Fitting a nanobody to the helices and loops of an antitoxin

A surface that mixes greasy side chains with charged and polar ones poses an awkward chemical problem. A binder has to cover the nonpolar parts closely, yet any polar group it buries gives up water and needs a new partner. The target here was such a surface, on an Actinomycetes protein containing an antitoxin Xre/MbcA/ParS-like toxin-binding domain.

Target sequence: MSLAPGGPRHRTDSVMIDTADIVRELNDLLTPRIVAGMAGKKDPGQARKWANGSLAVPPPEQERLRFAYDLLKQIESAHRRSVAQAWAITVNPRLGYTTPVKAIREERFNEAAAAMRALLEEAYDG

Starting nanobody: QVQLQESGGGLVQAGGSLRLSCAASRSGFPILLMNWYRQPPGMQRELVATIITLGITDYADSVKGRFTISRDRARNTVYLQMNSLKPEDTGVYYCNALAQNPGSGSYKFYWGQGTQVTVSS

A model of the two together, with the target as the first chain:
Amino acid sequence: MSLAPGGPRHRTDSVMIDTADIVRELNDLLTPRIVAGMAGKKDPGQARKWANGSLAVPPPEQERLRFAYDLLKQIESAHRRSVAQAWAITVNPRLGYTTPVKAIREERFNEAAAAMRALLEEAYDG
Amino acid sequence: QVQLQESGGGLVQAGGSLRLSCAASRSGFPILLMNWYRQPPGMQRELVATIITLGITDYADSVKGRFTISRDRARNTVYLQMNSLKPEDTGVYYCNALAQNPGSGSYKFYWGQGTQVTVSS
């Protein structure tokens, strides 16, 4: 079932979302430490600089961050913010007991998407 | 299967405190998050507080500053410290967990049986 008009919307629908805004939202969801790590960086300061626009996000890092954003926004829309947060950082049997953020850092995108779809299809409790 | 058991409910005067406990079975199921819900008399069940794996918490506006959710990983137990209780906090409090079956990968919400909290004026 598609989202109804006038309800909460993903920022990725018909509106181009600036990378800094995506990183800002990811930092709020996961913290700069986790966001930097997901992009393959050790320094949380990089994620903060990406969010405020003082540092450009290189294309490989952008791909991982945009992929994560799309997945987490889908979970948030289907459930709620805390479910998206918990999913991202909890070891996942479908990912060999790694976390989704680690799988994304390792560019295991198809596996991470499949793991996310399992949450969308089964965790409905009304 | 995750089994949840609440305890710590009872009768308390307005302004008082209670601490609820929720013991979770050791099932091998990864638990993504744990919630406290409450059901006031004649009303629908409502979310009160959430705690996730890294200790991040969230609260309903009506309880912020008065209630604190916490976790003891060694005892596999989640607590709800309820301070400055009001008559409107009266209800059945339910523990709830979102967990993943490690075999099938399926997600499910698991519920405890509830514990009664009654706040008298």

Residues are numbered sequentially along each chain, not by an antibody scheme. All structures and binding outcomes here were computed, and none was measured. Each round's substitutions were made in the binder, on the best design so far.

Round 1 combined T50Q in CDR2 with S104Q in CDR3, and the predicted verdict was a greatly impaired binder. T50 had hydrogen-bonded to target R80, and the backbone of S104 to target R94. The variant could not be placed reliably on the target. Two longer side chains may have been hard to accommodate, but neither could be blamed alone.

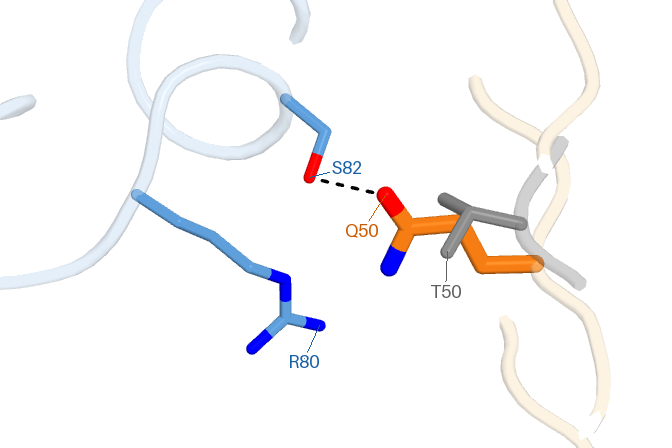
T50Q near target R80 and S82, with the old side chain gray, the new one orange and target residues blue. The close-ups each come from a single predicted structure, whose polar contacts are dashed; only those that persist from model to model count as bonds in the text.

In round 2, with I31M, Q100A and G105N, the modelled interaction lost strength. Position 31 in CDR1 only grazed target T90 either way. In CDR3, Q100 had hydrogen-bonded to target N92 and rested against P93, whereas alanine had no polar group to offer and hardly reached the proline. N105 gained a backbone hydrogen bond to target R94, but that may not have made up for the missing glutamine.

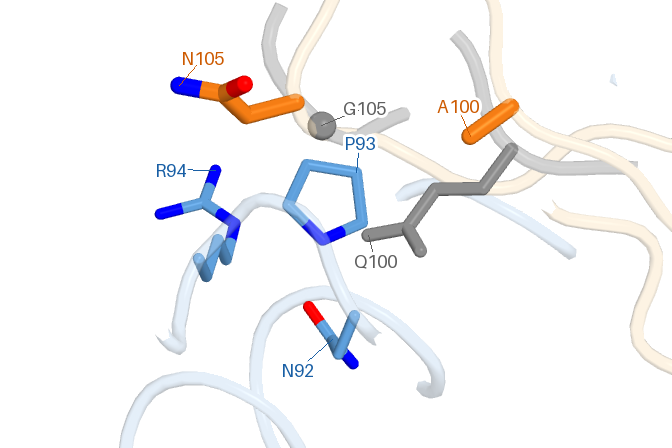
Q100A and G105N near target N92, P93 and R94.

Round 3 tried L32V, and the estimated affinity was lower than that of the best design so far. This CDR1 leucine had lain against target W87 and T90. Valine, one carbon shorter, met target A86 instead, suggesting that the position needed enough reach to cover the tryptophan.

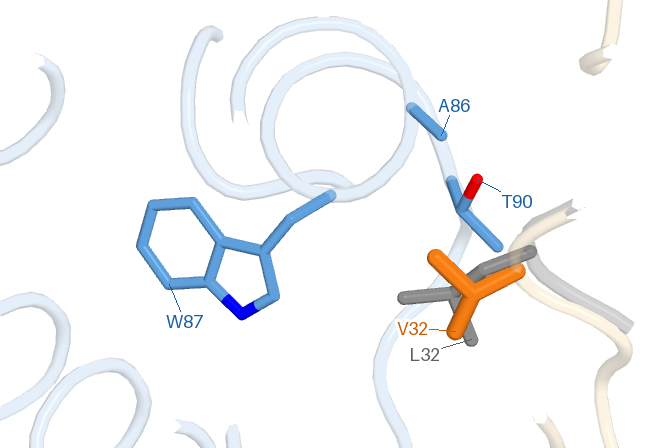
L32V near target A86, W87 and T90.

The Y107F substitution of round 4 seemed to hurt predicted binding. This CDR3 tyrosine had hydrogen-bonded to target W87 and N92 while touching A118 and L119. Phenylalanine lay against target W87, L119 and A123 and made a backbone hydrogen bond to A123, but lacked the hydroxyl for the original bonds. A ring alone was apparently not enough, though the bond from binder T50 to target R80 also disappeared.

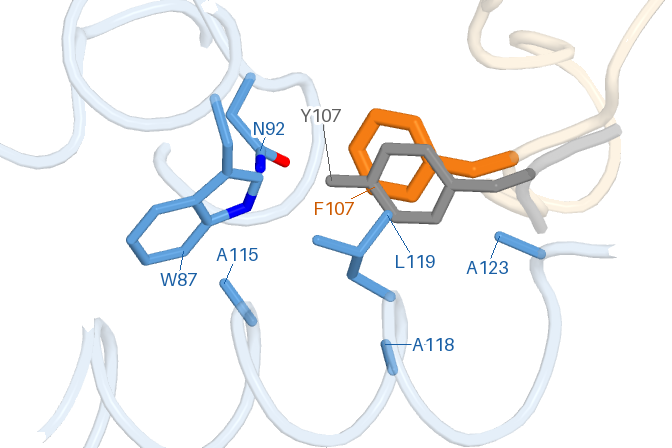
Y107F among target W87, N92, A115, A118, L119 and A123.

With N35Q, P102G and S106R in round 5, predicted binding suffered badly. N35 in CDR1 had hydrogen-bonded to target R80, while in CDR3, P102 had rested on target P93 and S106 had brushed E122. No dependable complex emerged. Lengthening the amide could have spoiled its fit with the arginine, or glycine could have loosened the loop.

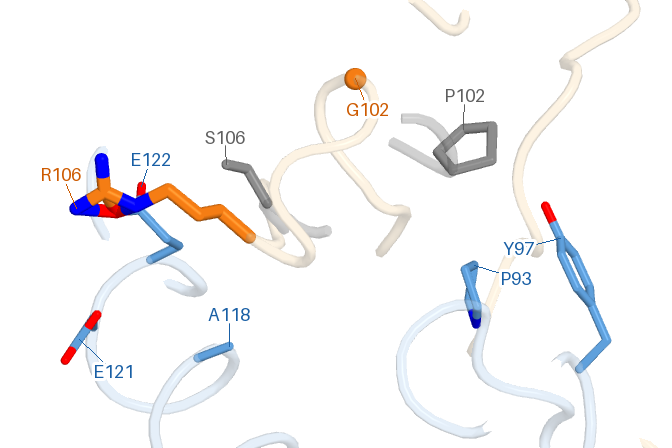
S106R and P102G near target P93, Y97, A118, E121 and E122.

Carrying L32I in round 6, the binder formed a weaker modelled interaction. Isoleucine kept target T90 and added A86 but, like valine, lost W87. Since isoleucine and leucine are isomers, shape was the likely issue: both replacements branch next to the backbone, while leucine carries its bulk farther out. The starting design remained the best design so far.

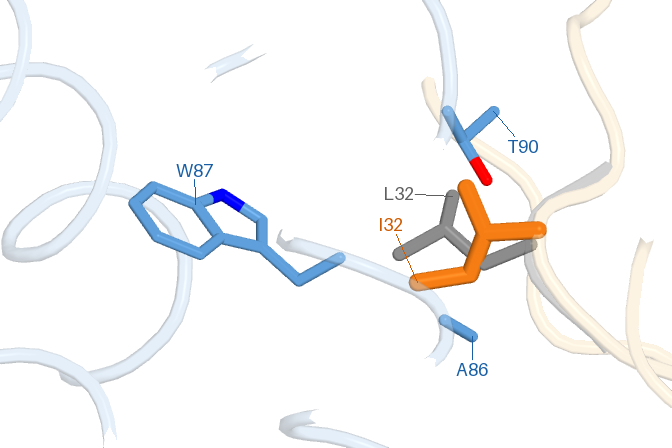
L32I near target A86, W87 and T90.

Round 7 brought together L54A, P102I and S106R, and the computed verdict was an improved binder. In CDR2, alanine gave up the contact that L54 had made with target I89. I102 traded target P93 for Y97, lying against it and forming a backbone hydrogen bond. R106 reached target E122 and made a salt bridge, a natural pairing of opposite charges. No substitution could take sole credit, but arginine here was evidently tolerable despite round 5. All three were carried forward.

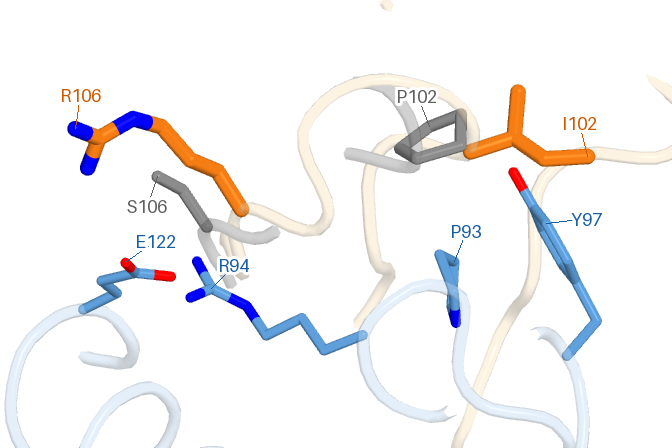
P102I and S106R near target P93, R94, Y97 and E122.

With S104T in round 8, the predicted interaction kept about the same strength. Serine by now only skimmed target R94, and threonine did likewise, so the extra methyl group seemed to have little to act on. Serine stayed.

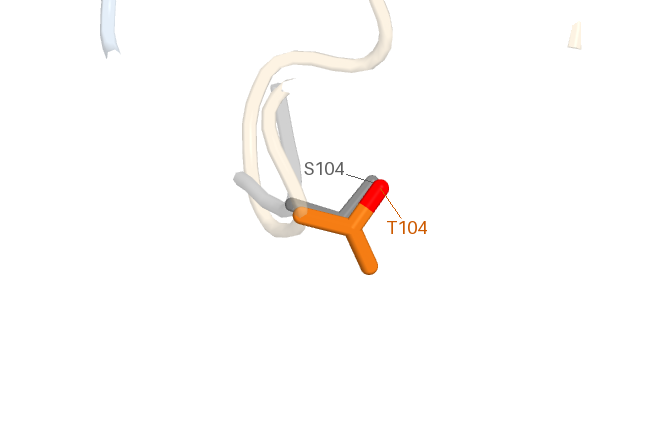
S104T, with no target residue close enough to be drawn.

Round 9 paired I102A with F109I, and the estimated affinity rose. Both CDR3 positions lost contact. A102 only brushed target P93 and Y97, and where F109 had covered target A123, Y124 and D125, isoleucine just skirted D125 and G126. Binder Y107 also let go of target W87. Elsewhere, binder P30, I52 and L98 gained contacts with target V91, S82 and V83, respectively. Smaller side chains may have let the binder settle differently, but the contacts did not clearly explain the gain. This became the best design so far.

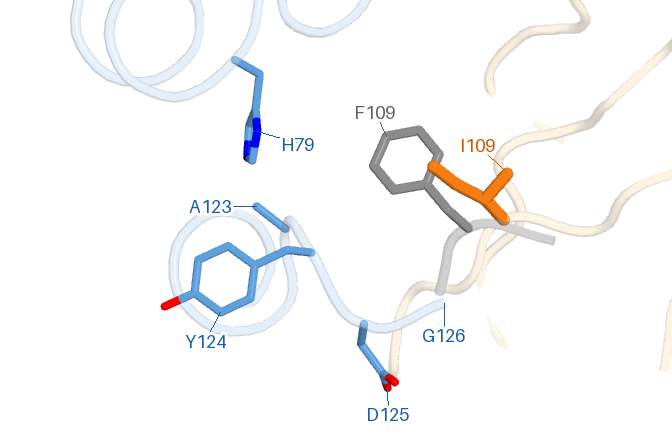
F109I near target H79, A123, Y124, D125 and G126.

In round 10, T50L and I109T seemed to hurt predicted binding severely. Position 109 stayed on the fringe of the target's tail. L50 touched target S82 but could not replace threonine's hydrogen bond to R80, and binder N35 lost its bond to R80 too. Depriving the arginine of polar partners was a plausible cause. Together with round 1, this hinted that position 50 suited a small polar residue, though it was never changed alone.

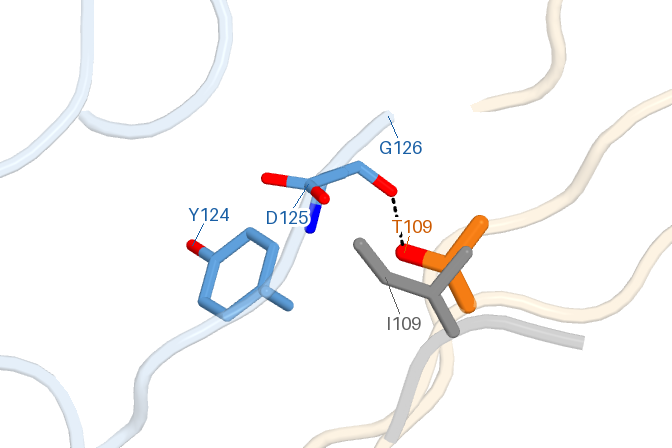
I109T near target Y124, D125 and G126.

With I52L and T53G in round 11, modelled binding suffered greatly. In CDR2, I52 had spanned target S82, Q85, A86 and I89, while leucine retained only Q85 and A86. Position 53 had no persistent contact before or after. A poorer fit against the helix, a floppier loop with glycine, or both could have been responsible.

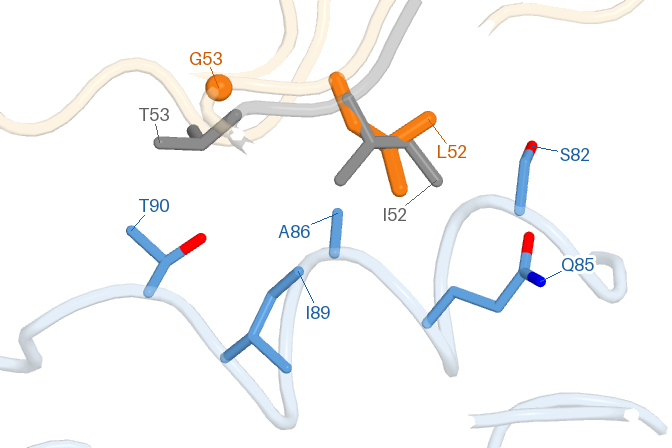
I52L and T53G near target S82, Q85, A86, I89 and T90.

Carrying P30I, Y107V and I109F in round 12, the binder formed a predicted interaction that roughly matched the best design so far. In CDR1, I30 touched target V91 and P93, as proline had. Tyrosine at 107 had lain along target A118, L119 and E122, whereas valine touched L119 and made a backbone hydrogen bond to E122. F109 reached target H79 and A123. Gains and losses may have cancelled, and none of the three was kept.

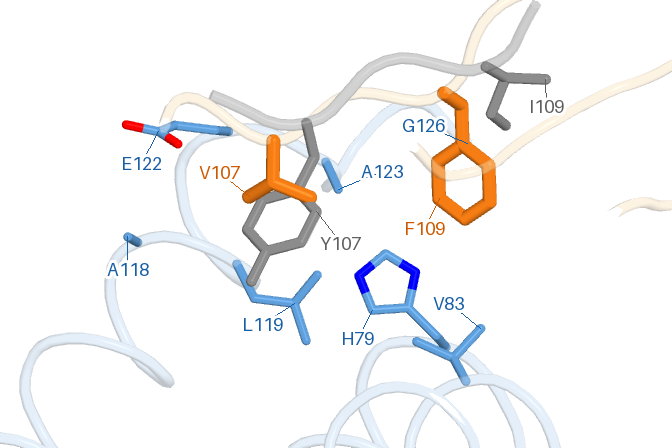
Y107V and I109F near target H79, V83, A118, L119, E122, A123 and G126.

Round 13 tested P30I alone, and the computed verdict was an improved binder. Isoleucine held on to target P93 but lost V91, so its own contacts did not account for the result. Elsewhere, binder Y107 regained its hydrogen bond to target W87, A102 made a backbone hydrogen bond to target Y97, and framework L47 met target R80. Releasing proline's backbone constraint may have allowed these adjustments. P30I was carried forward.

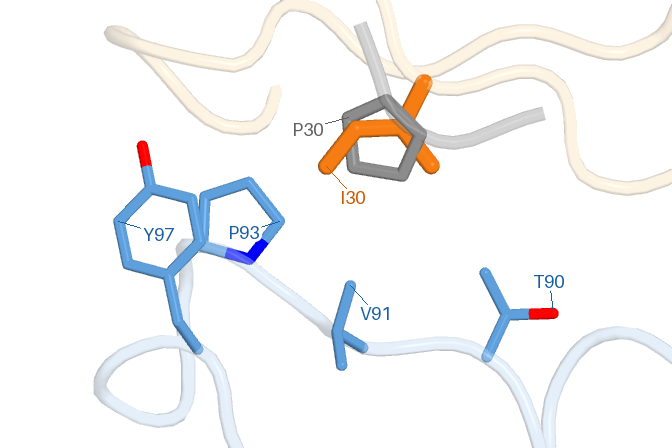
P30I near target T90, V91, P93 and Y97.

In round 14, with L32V, L33P and Y107E, the modelled interaction lost much of its strength. Binder L32 and L33 had together covered target S82, V83, A86, W87 and T90, and Y107 had linked target W87 and N92 to the stretch from A118 to A123. The variant found no convincing position on the target. Valine had already fared poorly at 32, proline could have distorted CDR1, and glutamate would have put a negative charge near target E122.

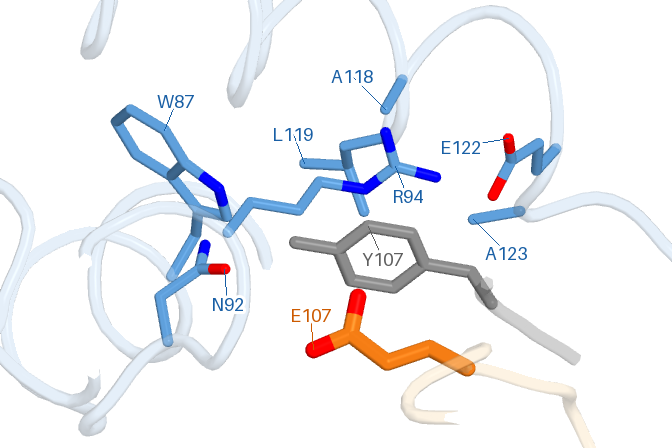
Y107E laid onto the earlier design's pose, near target W87, N92, R94, A118, L119, E122 and A123.

Round 15 tried Y107V alone, and the estimated affinity was far lower than that of the best design so far. Valine kept only target L119, losing tyrosine's hydrogen bonds and its contacts with A118, E122 and A123. Binder L32 also slipped off target A86 and T90. Valine was probably too small to span this region. The neutral outcome of round 12 may have reflected compensation by P30I and F109.

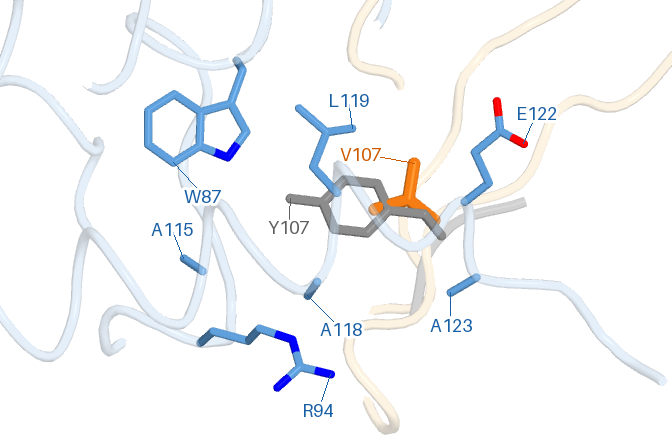
Y107V near target W87, R94, A115, A118, L119, E122 and A123.

The best design overall was the one from round 13, which differed from the start by P30I, L54A, P102A, S106R and F109I. It was predicted to bind far better than the starting nanobody, with a confidently modelled interface.

Final sequence: QVQLQESGGGLVQAGGSLRLSCAASRSGFIILLMNWYRQPPGMQRELVATIITAGITDYADSVKGRFTISRDRARNTVYLQMNSLKPEDTGVYYCNALAQNAGSGRYKIYWGQGTQVTVSS

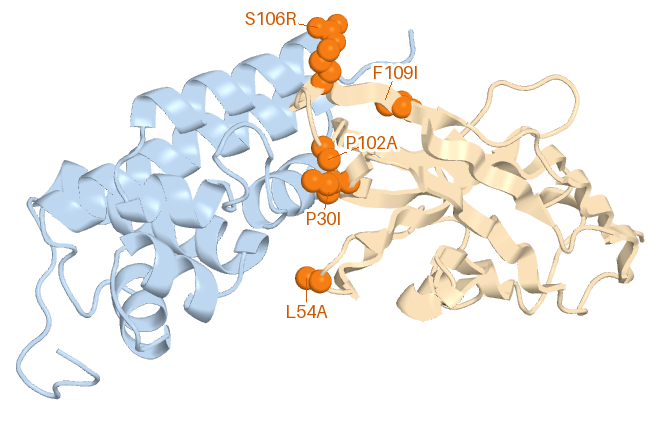
The whole final complex, with the target pale blue, the binder pale orange and the side chains that differ from the start as orange spheres.

For this target, the predictions favor a binder anchored by tyrosine at 107, with its ring against the target's A118 to A123 stretch and its hydroxyl toward W87 and N92. They favor leucine at 32 to reach target W87, and isoleucine over proline at 30, beside target P93. Those preferences came from single substitutions.

Less directly, they favor keeping nonpolar L33 and I52 against the target helix around A86, small polar N35 and T50 for target R80, and Q100 for target N92. Arginine at 106 beside target E122 and smaller side chains at 54, 102 and 109 belonged to improved combinations, while position 104 tolerated serine or threonine. The changes to avoid, on these predictions, are valine or isoleucine at 32, removing the hydroxyl or ring at 107 and, more tentatively, crowding target R80 or taking away its polar partners.